Mutating a minibinder against an archaeal MoaD/ThiS family protein

Our target is a MoaD/ThiS family protein from a Candidatus Bathyarchaeota archaeon.

Target sequence: MIRLAYETVLMRYSLISPLFSYCYGVCTLQVSIRFFTSLRELIGKKEETLAFPQGASVTVDMVLSSLVKLYGKPFVEYIYNHKTGEVKGFLQLLVNGKSIATLSGLKTELATGDVLAILPPVGGG

Starting binder: QLSEEEKKLIRELYNYLKKKYEAEDVYNVYKNMLAADNLEDALDIAASIYPKEFEEFFKRLEAKQ

Predicted complex (target, then binder):
């Protein structure tokens, strides 16, 4: 079971090809978003892929805004403090495994193939 | 539910990732892995965020077999 689990995950991520990100006739900037735990349950998906016009300057806050358009008010209420309008401080936003707090915050720029992970707080401890 | 053996593996991966990334960031990933329903989902979290290090860790693990 343990060996099968990590071999399955290794195959999933070792077979990623850049050709899968190529758009028909137009290259786009594509960003992957990963959802976890309660956010995954809220959305009903493990991941989302967003495409933006080639050459666009795409930031984390623009990605969050696009997700708001896709998922609506439940997503807004999960991510943003309704009193301040700011992203909730207990959420961890990682770009390629690094906290945006160590980058440019919500203005951190994303490129094709980048992964934004939204890590909610975990109970029990 | 994750078994104790599965949790031990996840902890070993967490310790490996801490060598290359900020401990606070990796700890949040680790907590999310422990909250997963099964080992495959837990490992998917780490692999989706740290694919290179995930591959390195498990290739080394297999080589020790």
């Amino acid at each position: 079971m343990i060996r099968l689990a990590y071999e399955t995950v290794l195959m999933r991520y070792s077979l990623i090809s850049p050709l899968f990100s190529y758009c028909y006739g137009v290259c786009t900037l594509q960003v992957s978003i990963r959802f976890f735990t309660s956010l995954r349950e809220l959305i009903g998906k493990k991941e989302e892929t967003l495409a933006f016009p080639q050459g666009a300057s795409v930031t984390v806050d623009m990605v969050l805004s696009s997700l708001v358009k896709l998922y609506g008010k439940p997503f807004v209420e999960y991510i943003y403090n309704h009193k301040t309008g700011e992203v909730k401080g207990f959420l961890q936003l990682l770009v390629n495994g690094k906290s945006i707090a160590t980058l440019s915050g919500l203005k951190t720029e994303l490129a094709t193939g980048d992964v934004l992970a939204i890590l909610p707080p975990v109970g029990g401890g | 539910q994750l078994s104790e053996e599965e949790k031990k593996l996840i902890r070993e991966l967490y310790n490996y990732l801490k060598k290359k990334y900020e401990a606070e960031d990796v700890y949040n990933v680790y907590k999310n892995m422990l909250a997963a329903d099964n080992l495959e989902d837990a490992l998917d979290i780490a692999a989706s965020i740290y694919p290179k290090e995930f591959e390195e860790f498990f290739k080394r693990l297999e080589a020790k077999q």

Nothing here has been assayed: every structure and every effect on binding is a model's prediction.

We begin with D25L+E62L. The binder's D25, in helix 2, hydrogen-bonds to the target's Q92 and the backbone of S99, while E62, in helix 4, rests against the target's Y6 near the like-charged E7. Computed binding goes down sharply, and the binder can no longer be placed reliably. Leucine cannot make the aspartate's hydrogen bonds, a plausible cause, though both mutations come together.

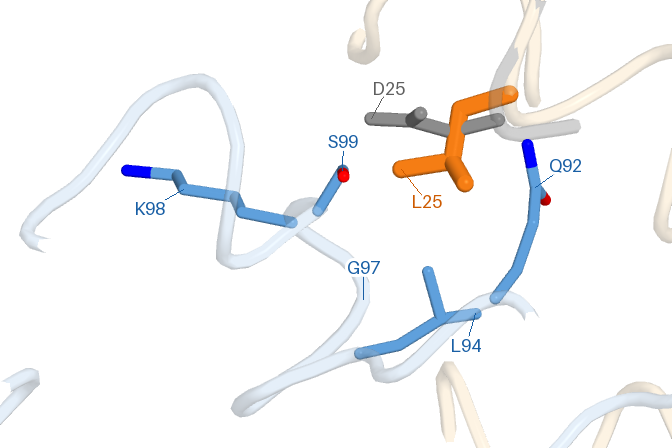
D25L near the target's Q92, L94 and S99, with the old side chain gray, the new one orange and target residues blue. In every panel, a dashed line is a polar contact in that particular model; the text counts only contacts that most of the models share.

Again from the starting binder, we try K31E+N32A+F58Q. K31 and N32 both touch the target's V122, N32 also reaches L119, and F58 lies against the target's Y6 and L10. The calculation disfavors this candidate and leaves its position uncertain. Shrinking residue 32 and making 58 polar may both give up useful packing.

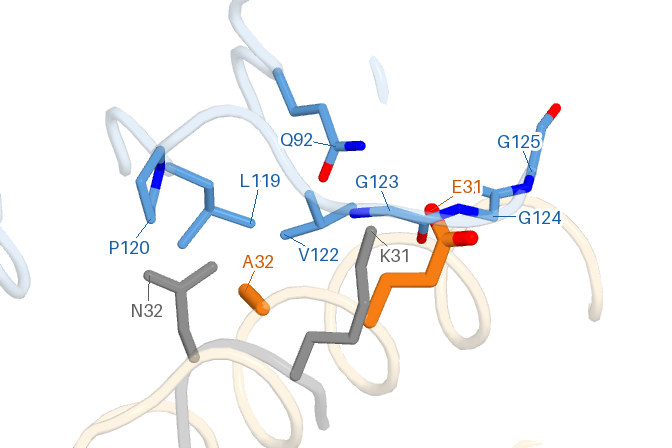
N32A and K31E near the target's L119, P120 and V122.

N32T+F54D+E62A changes the same two neighbors of the target's L119 and V122 and of its Y6, namely N32 and E62, along with F54, which covers the target's V9 and L10. Computed binding goes down, again without a trustworthy pose. One suspect is the aspartate, since burying a charge against greasy side chains is costly.

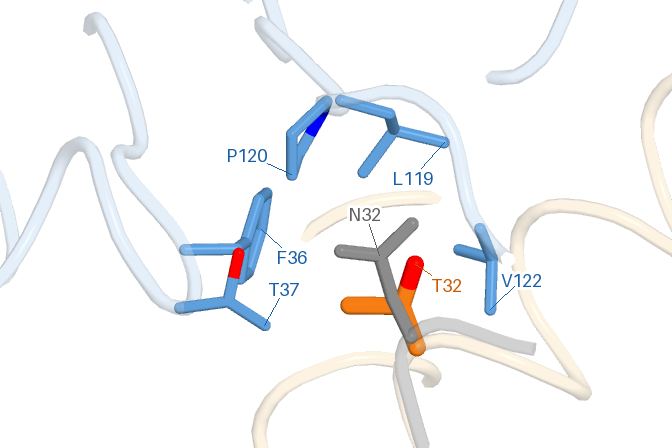
N32T near the target's T37, L119 and V122.

Next is K18E+N32H+A47F. K18, in helix 1, has no lasting contact, N32 sits against the target's L119 and V122, and A47, in helix 3, touches its Y13. Computed binding goes up, making this the best design so far. H32 keeps the old contacts and adds the target's P120, hydrogen-bonding to its backbone, while F47 spreads across V9, L10 and Y13. E18 stays clear of the target. Either new ring could explain the gain.

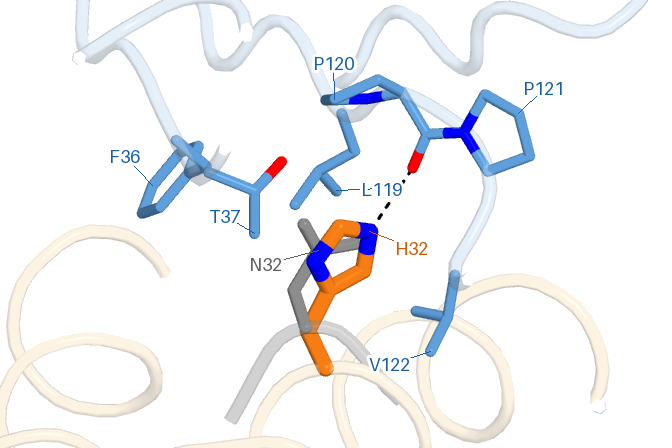
N32H near the target's L119, P120 and V122.

On that design we make E24S+I45V+E55N. E24 has no steady partner, I45 leans on the target's F36, and E55 on its L10. The calculation favors the candidate, so all three mutations carry forward. V45 still meets F36, while S24 only brushes Q92 and N55 grazes L10. These contacts do not explain the improvement.

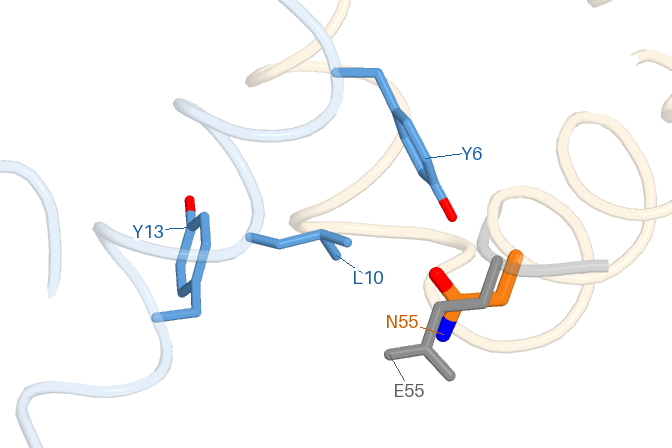
E55N near the target's Y6, L10 and Y13.

E40Q takes the charge off a helix 3 residue that touches the target's T8 and forms a salt bridge with its R12. Computed binding holds about level, and we keep E40. The glutamine retains T8 but loses R12, so that salt bridge seems to be worth little.

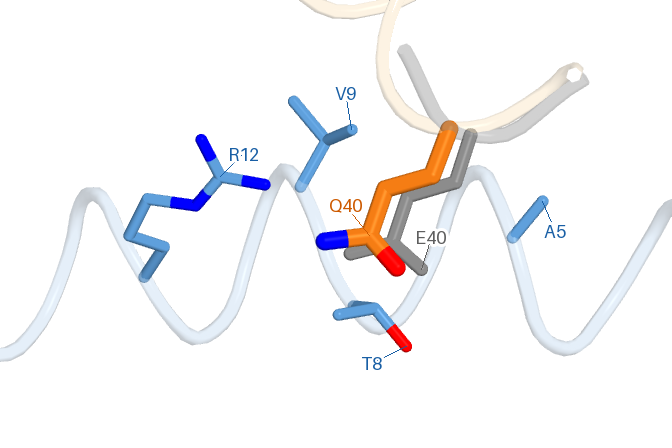
E40Q near the target's T8 and R12.

E40M+D44K replaces that same glutamate and also D44, which pairs with the target's R12 and hydrogen-bonds to its Y13. This is strongly disfavored by the calculation. M40 settles against the target's A5 and T8, while K44 lands close to its K46, positive beside positive. Since removing the charge at 40 was tolerated, the lysine is the likelier cause.

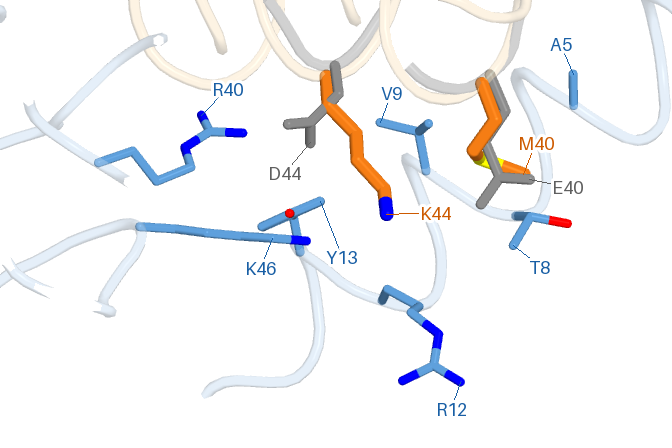
D44K and E40M near the target's T8, R12, Y13 and K46.

Now consider N28A, in helix 2, where the asparagine hydrogen-bonds to the target's Q92. Computed binding goes up, and the alanine joins the best design so far. It makes only glancing contact with Q92 and L119. Perhaps the hydrogen bond never repaid the cost of taking the amide out of water, or perhaps alanine steadies the helix.

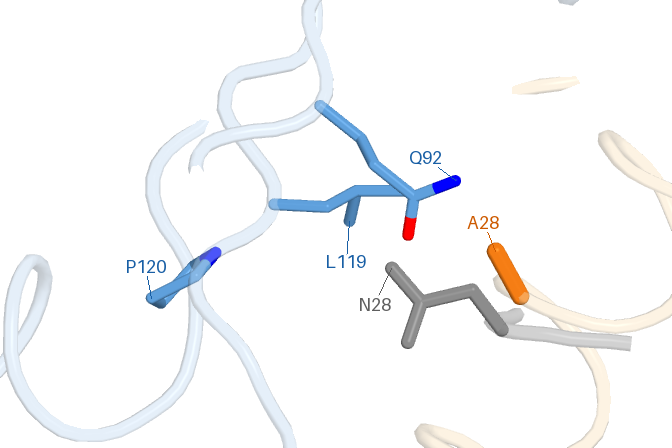
N28A near the target's Q92, L119 and P120.

In E6D+E62Q, the binder's E6 by now has no steady contact, and E62 only skims the target's Y6. The calculation shows little preference, so neither mutation is kept. Both new residues stay off the target, as we might expect of peripheral positions.

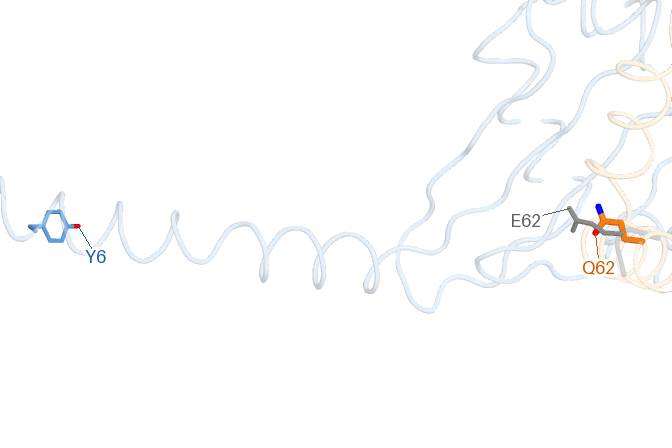
E62Q near the target's Y6.

L43M+I49A+F58Y alters three hydrophobic residues. L43 lies against the target's A5 and Y6, I49 against its F36, A117 and L119, and F58 against its Y6. Computed binding drops steeply. M43 shifts toward the target's I2 and Y58 adds I2 and R3, but A49 loses all its old partners and just grazes N96 and G97. Uncovering that hydrophobic patch probably matters most, although it is not tested separately.

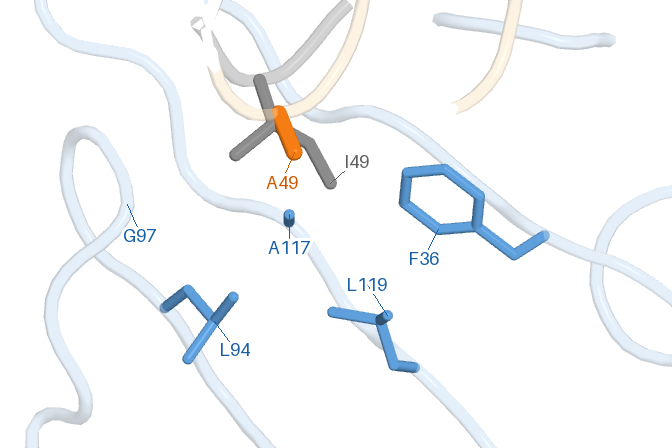
I49A near the target's F36, A117 and L119.

We move to K7R+F47Q+K52E. Neither lysine has a steady contact, whereas F47 rests on the target's V9 and Y13. Computed binding is essentially unchanged, and the candidate is set aside. None of the new residues holds on to the target. The ring at 47 therefore looks dispensable here, which hints that H32 mattered more in their shared gain.

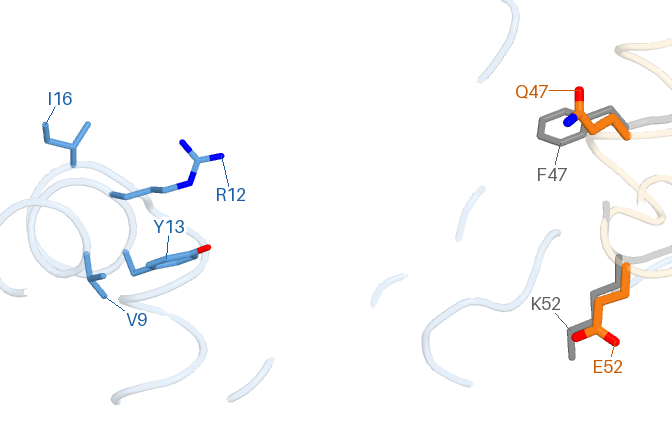
F47Q and K52E near the target's V9, R12 and Y13.

I49F puts an aromatic ring in place of the isoleucine that meets the target's F36, A117 and L119. The calculation disfavors it heavily and finds no dependable pose. This time a single mutation is responsible. Taken with the alanine candidate, it suggests a snug site where shape counts as well as hydrophobicity.

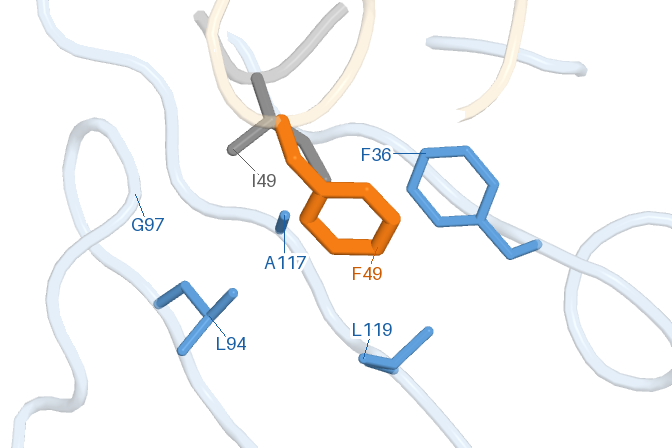
I49F near the target's F36, L94, A117 and L119.

In Y14K+D44E, Y14 in helix 1 makes no steady contact, and D44 forms a salt bridge with the target's R12. Up goes computed binding, and both mutations carry forward. K14 remains away from the target, while E44 now pairs with the target's K46 instead. Glutamate's extra carbon may give it a better reach to that lysine, though K14 could contribute indirectly.

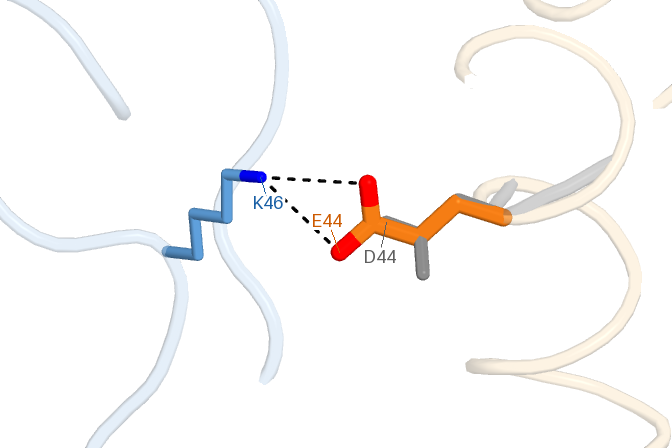
D44E near the target's K46, with the old binder laid onto the new pose.

Then comes V29T+F47W+Y50P. V29 lightly touches the target's L94 and L119, F47 meets its V9, and Y50, in the loop after helix 3, lies on its G97 and hydrogen-bonds to that backbone. Computed binding falls a long way, with no reliable placement. Proline would remove that hydrogen bond and constrain the loop, but the bulky tryptophan or polar threonine could also be at fault.

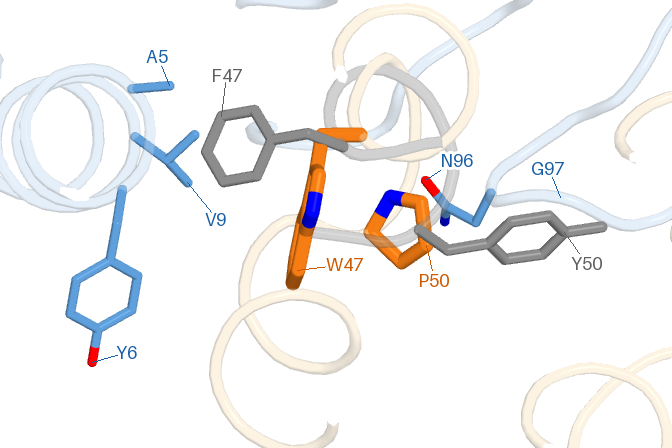
F47W and Y50P near the target's V9, N96 and G97, with the variant laid onto the earlier design's pose.

With E6D+N55D+K59R, only N55 starts with any contact, a faint one with the target's Y6. The calculation rates the candidate about equal, and we keep the best design so far. D55 makes the same faint contact and the others make none, so little seems to be at stake.

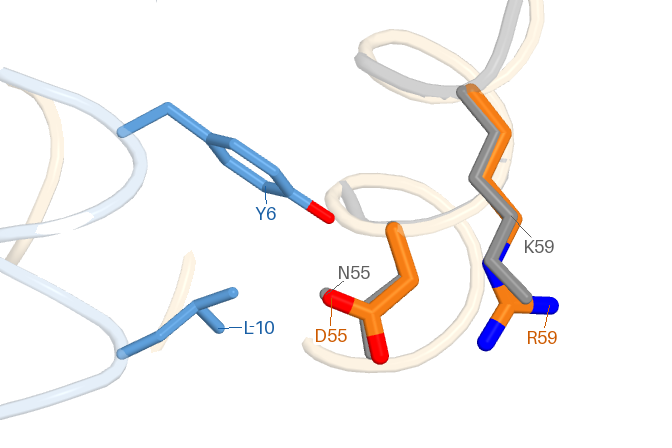
N55D and K59R near the target's Y6 and L10, with the old binder laid onto the new pose.

N55A removes the amide from that same light contact with the target's Y6. Computed binding hardly moves, and N55 stays. The alanine brushes L10 instead, suggesting that this position has no need for a polar group.

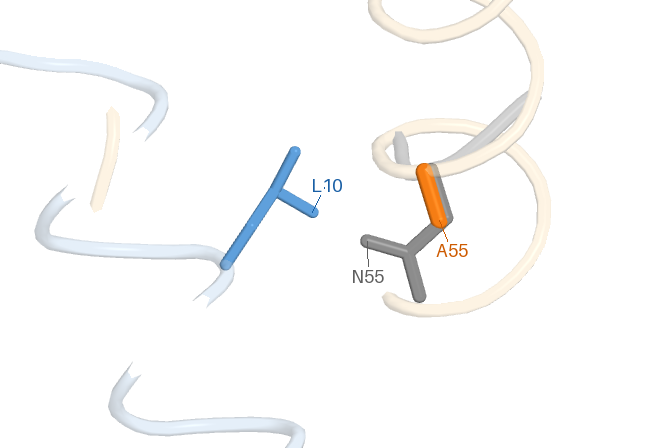
N55A near the target's L10, with the old binder laid onto the new pose.

E44K+S48N+K59R changes E44, the salt-bridge partner of the target's K46, along with S48, which touches its R34, and K59, which has no steady contact. The calculation comes down strongly against it. K44 loses the salt bridge and only skims the target's V9 and Y13, while N48 still meets R34 and R59 stays free. The charge reversal is the likeliest cause, echoing the earlier lysine at 44, although N48 may share the blame.

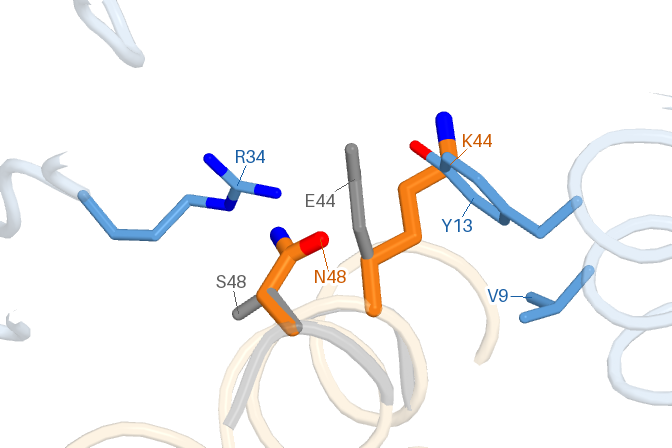
E44K and S48N near the target's V9, Y13 and R34, with the old binder laid onto the new pose.

The best design overall thus carries Y14K+K18E+E24S+N28A+N32H+D44E+I45V+A47F+E55N. Its computed binding is far above that of the starting binder, and its interface is predicted with confidence.

Final binder: QLSEEEKKLIRELKNYLEKKYEASDVYAVYKHMLAADNLEDALEVAFSIYPKEFNEFFKRLEAKQ

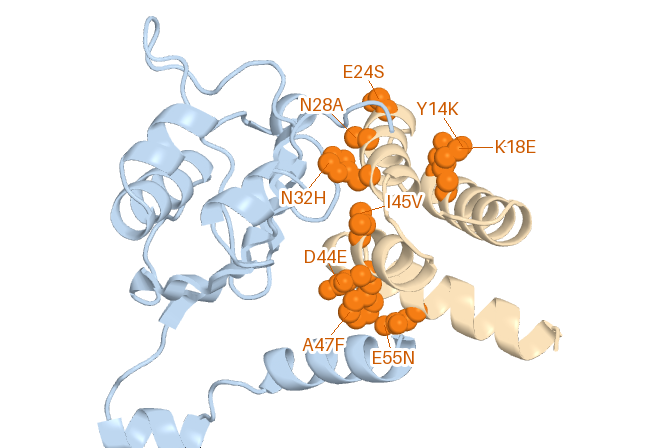
The final complex, with the target pale blue, the binder pale orange and side chains that differ from the start as orange spheres.

So what does this target want? The predictions favor an interface carried by the binder's helices 2 and 3 and their neighboring loops. In helix 3, they favor isoleucine at 49 against the target's F36 and A117, a branched hydrophobic residue at 45 beside F36, and an acid at 44, with glutamate reaching the target's K46. In helix 2, they favor alanine over asparagine at 28, and histidine at 32 against the target's L119, P120 and V122. The binder's D25 and Y50 hydrogen-bond to the target's backbone at S99 and G97 and look worth keeping, while its Y21 and S48 rest against the target's K98 and R34.

The calculation leaves some freedom at binder positions 6, 40, 55, 59 and 62, and accepts glutamine at 47. It argues most directly against phenylalanine at 49. From candidates with several mutations, it also cautions against alanine at 49, lysine at 44, leucine at 25 and proline at 50.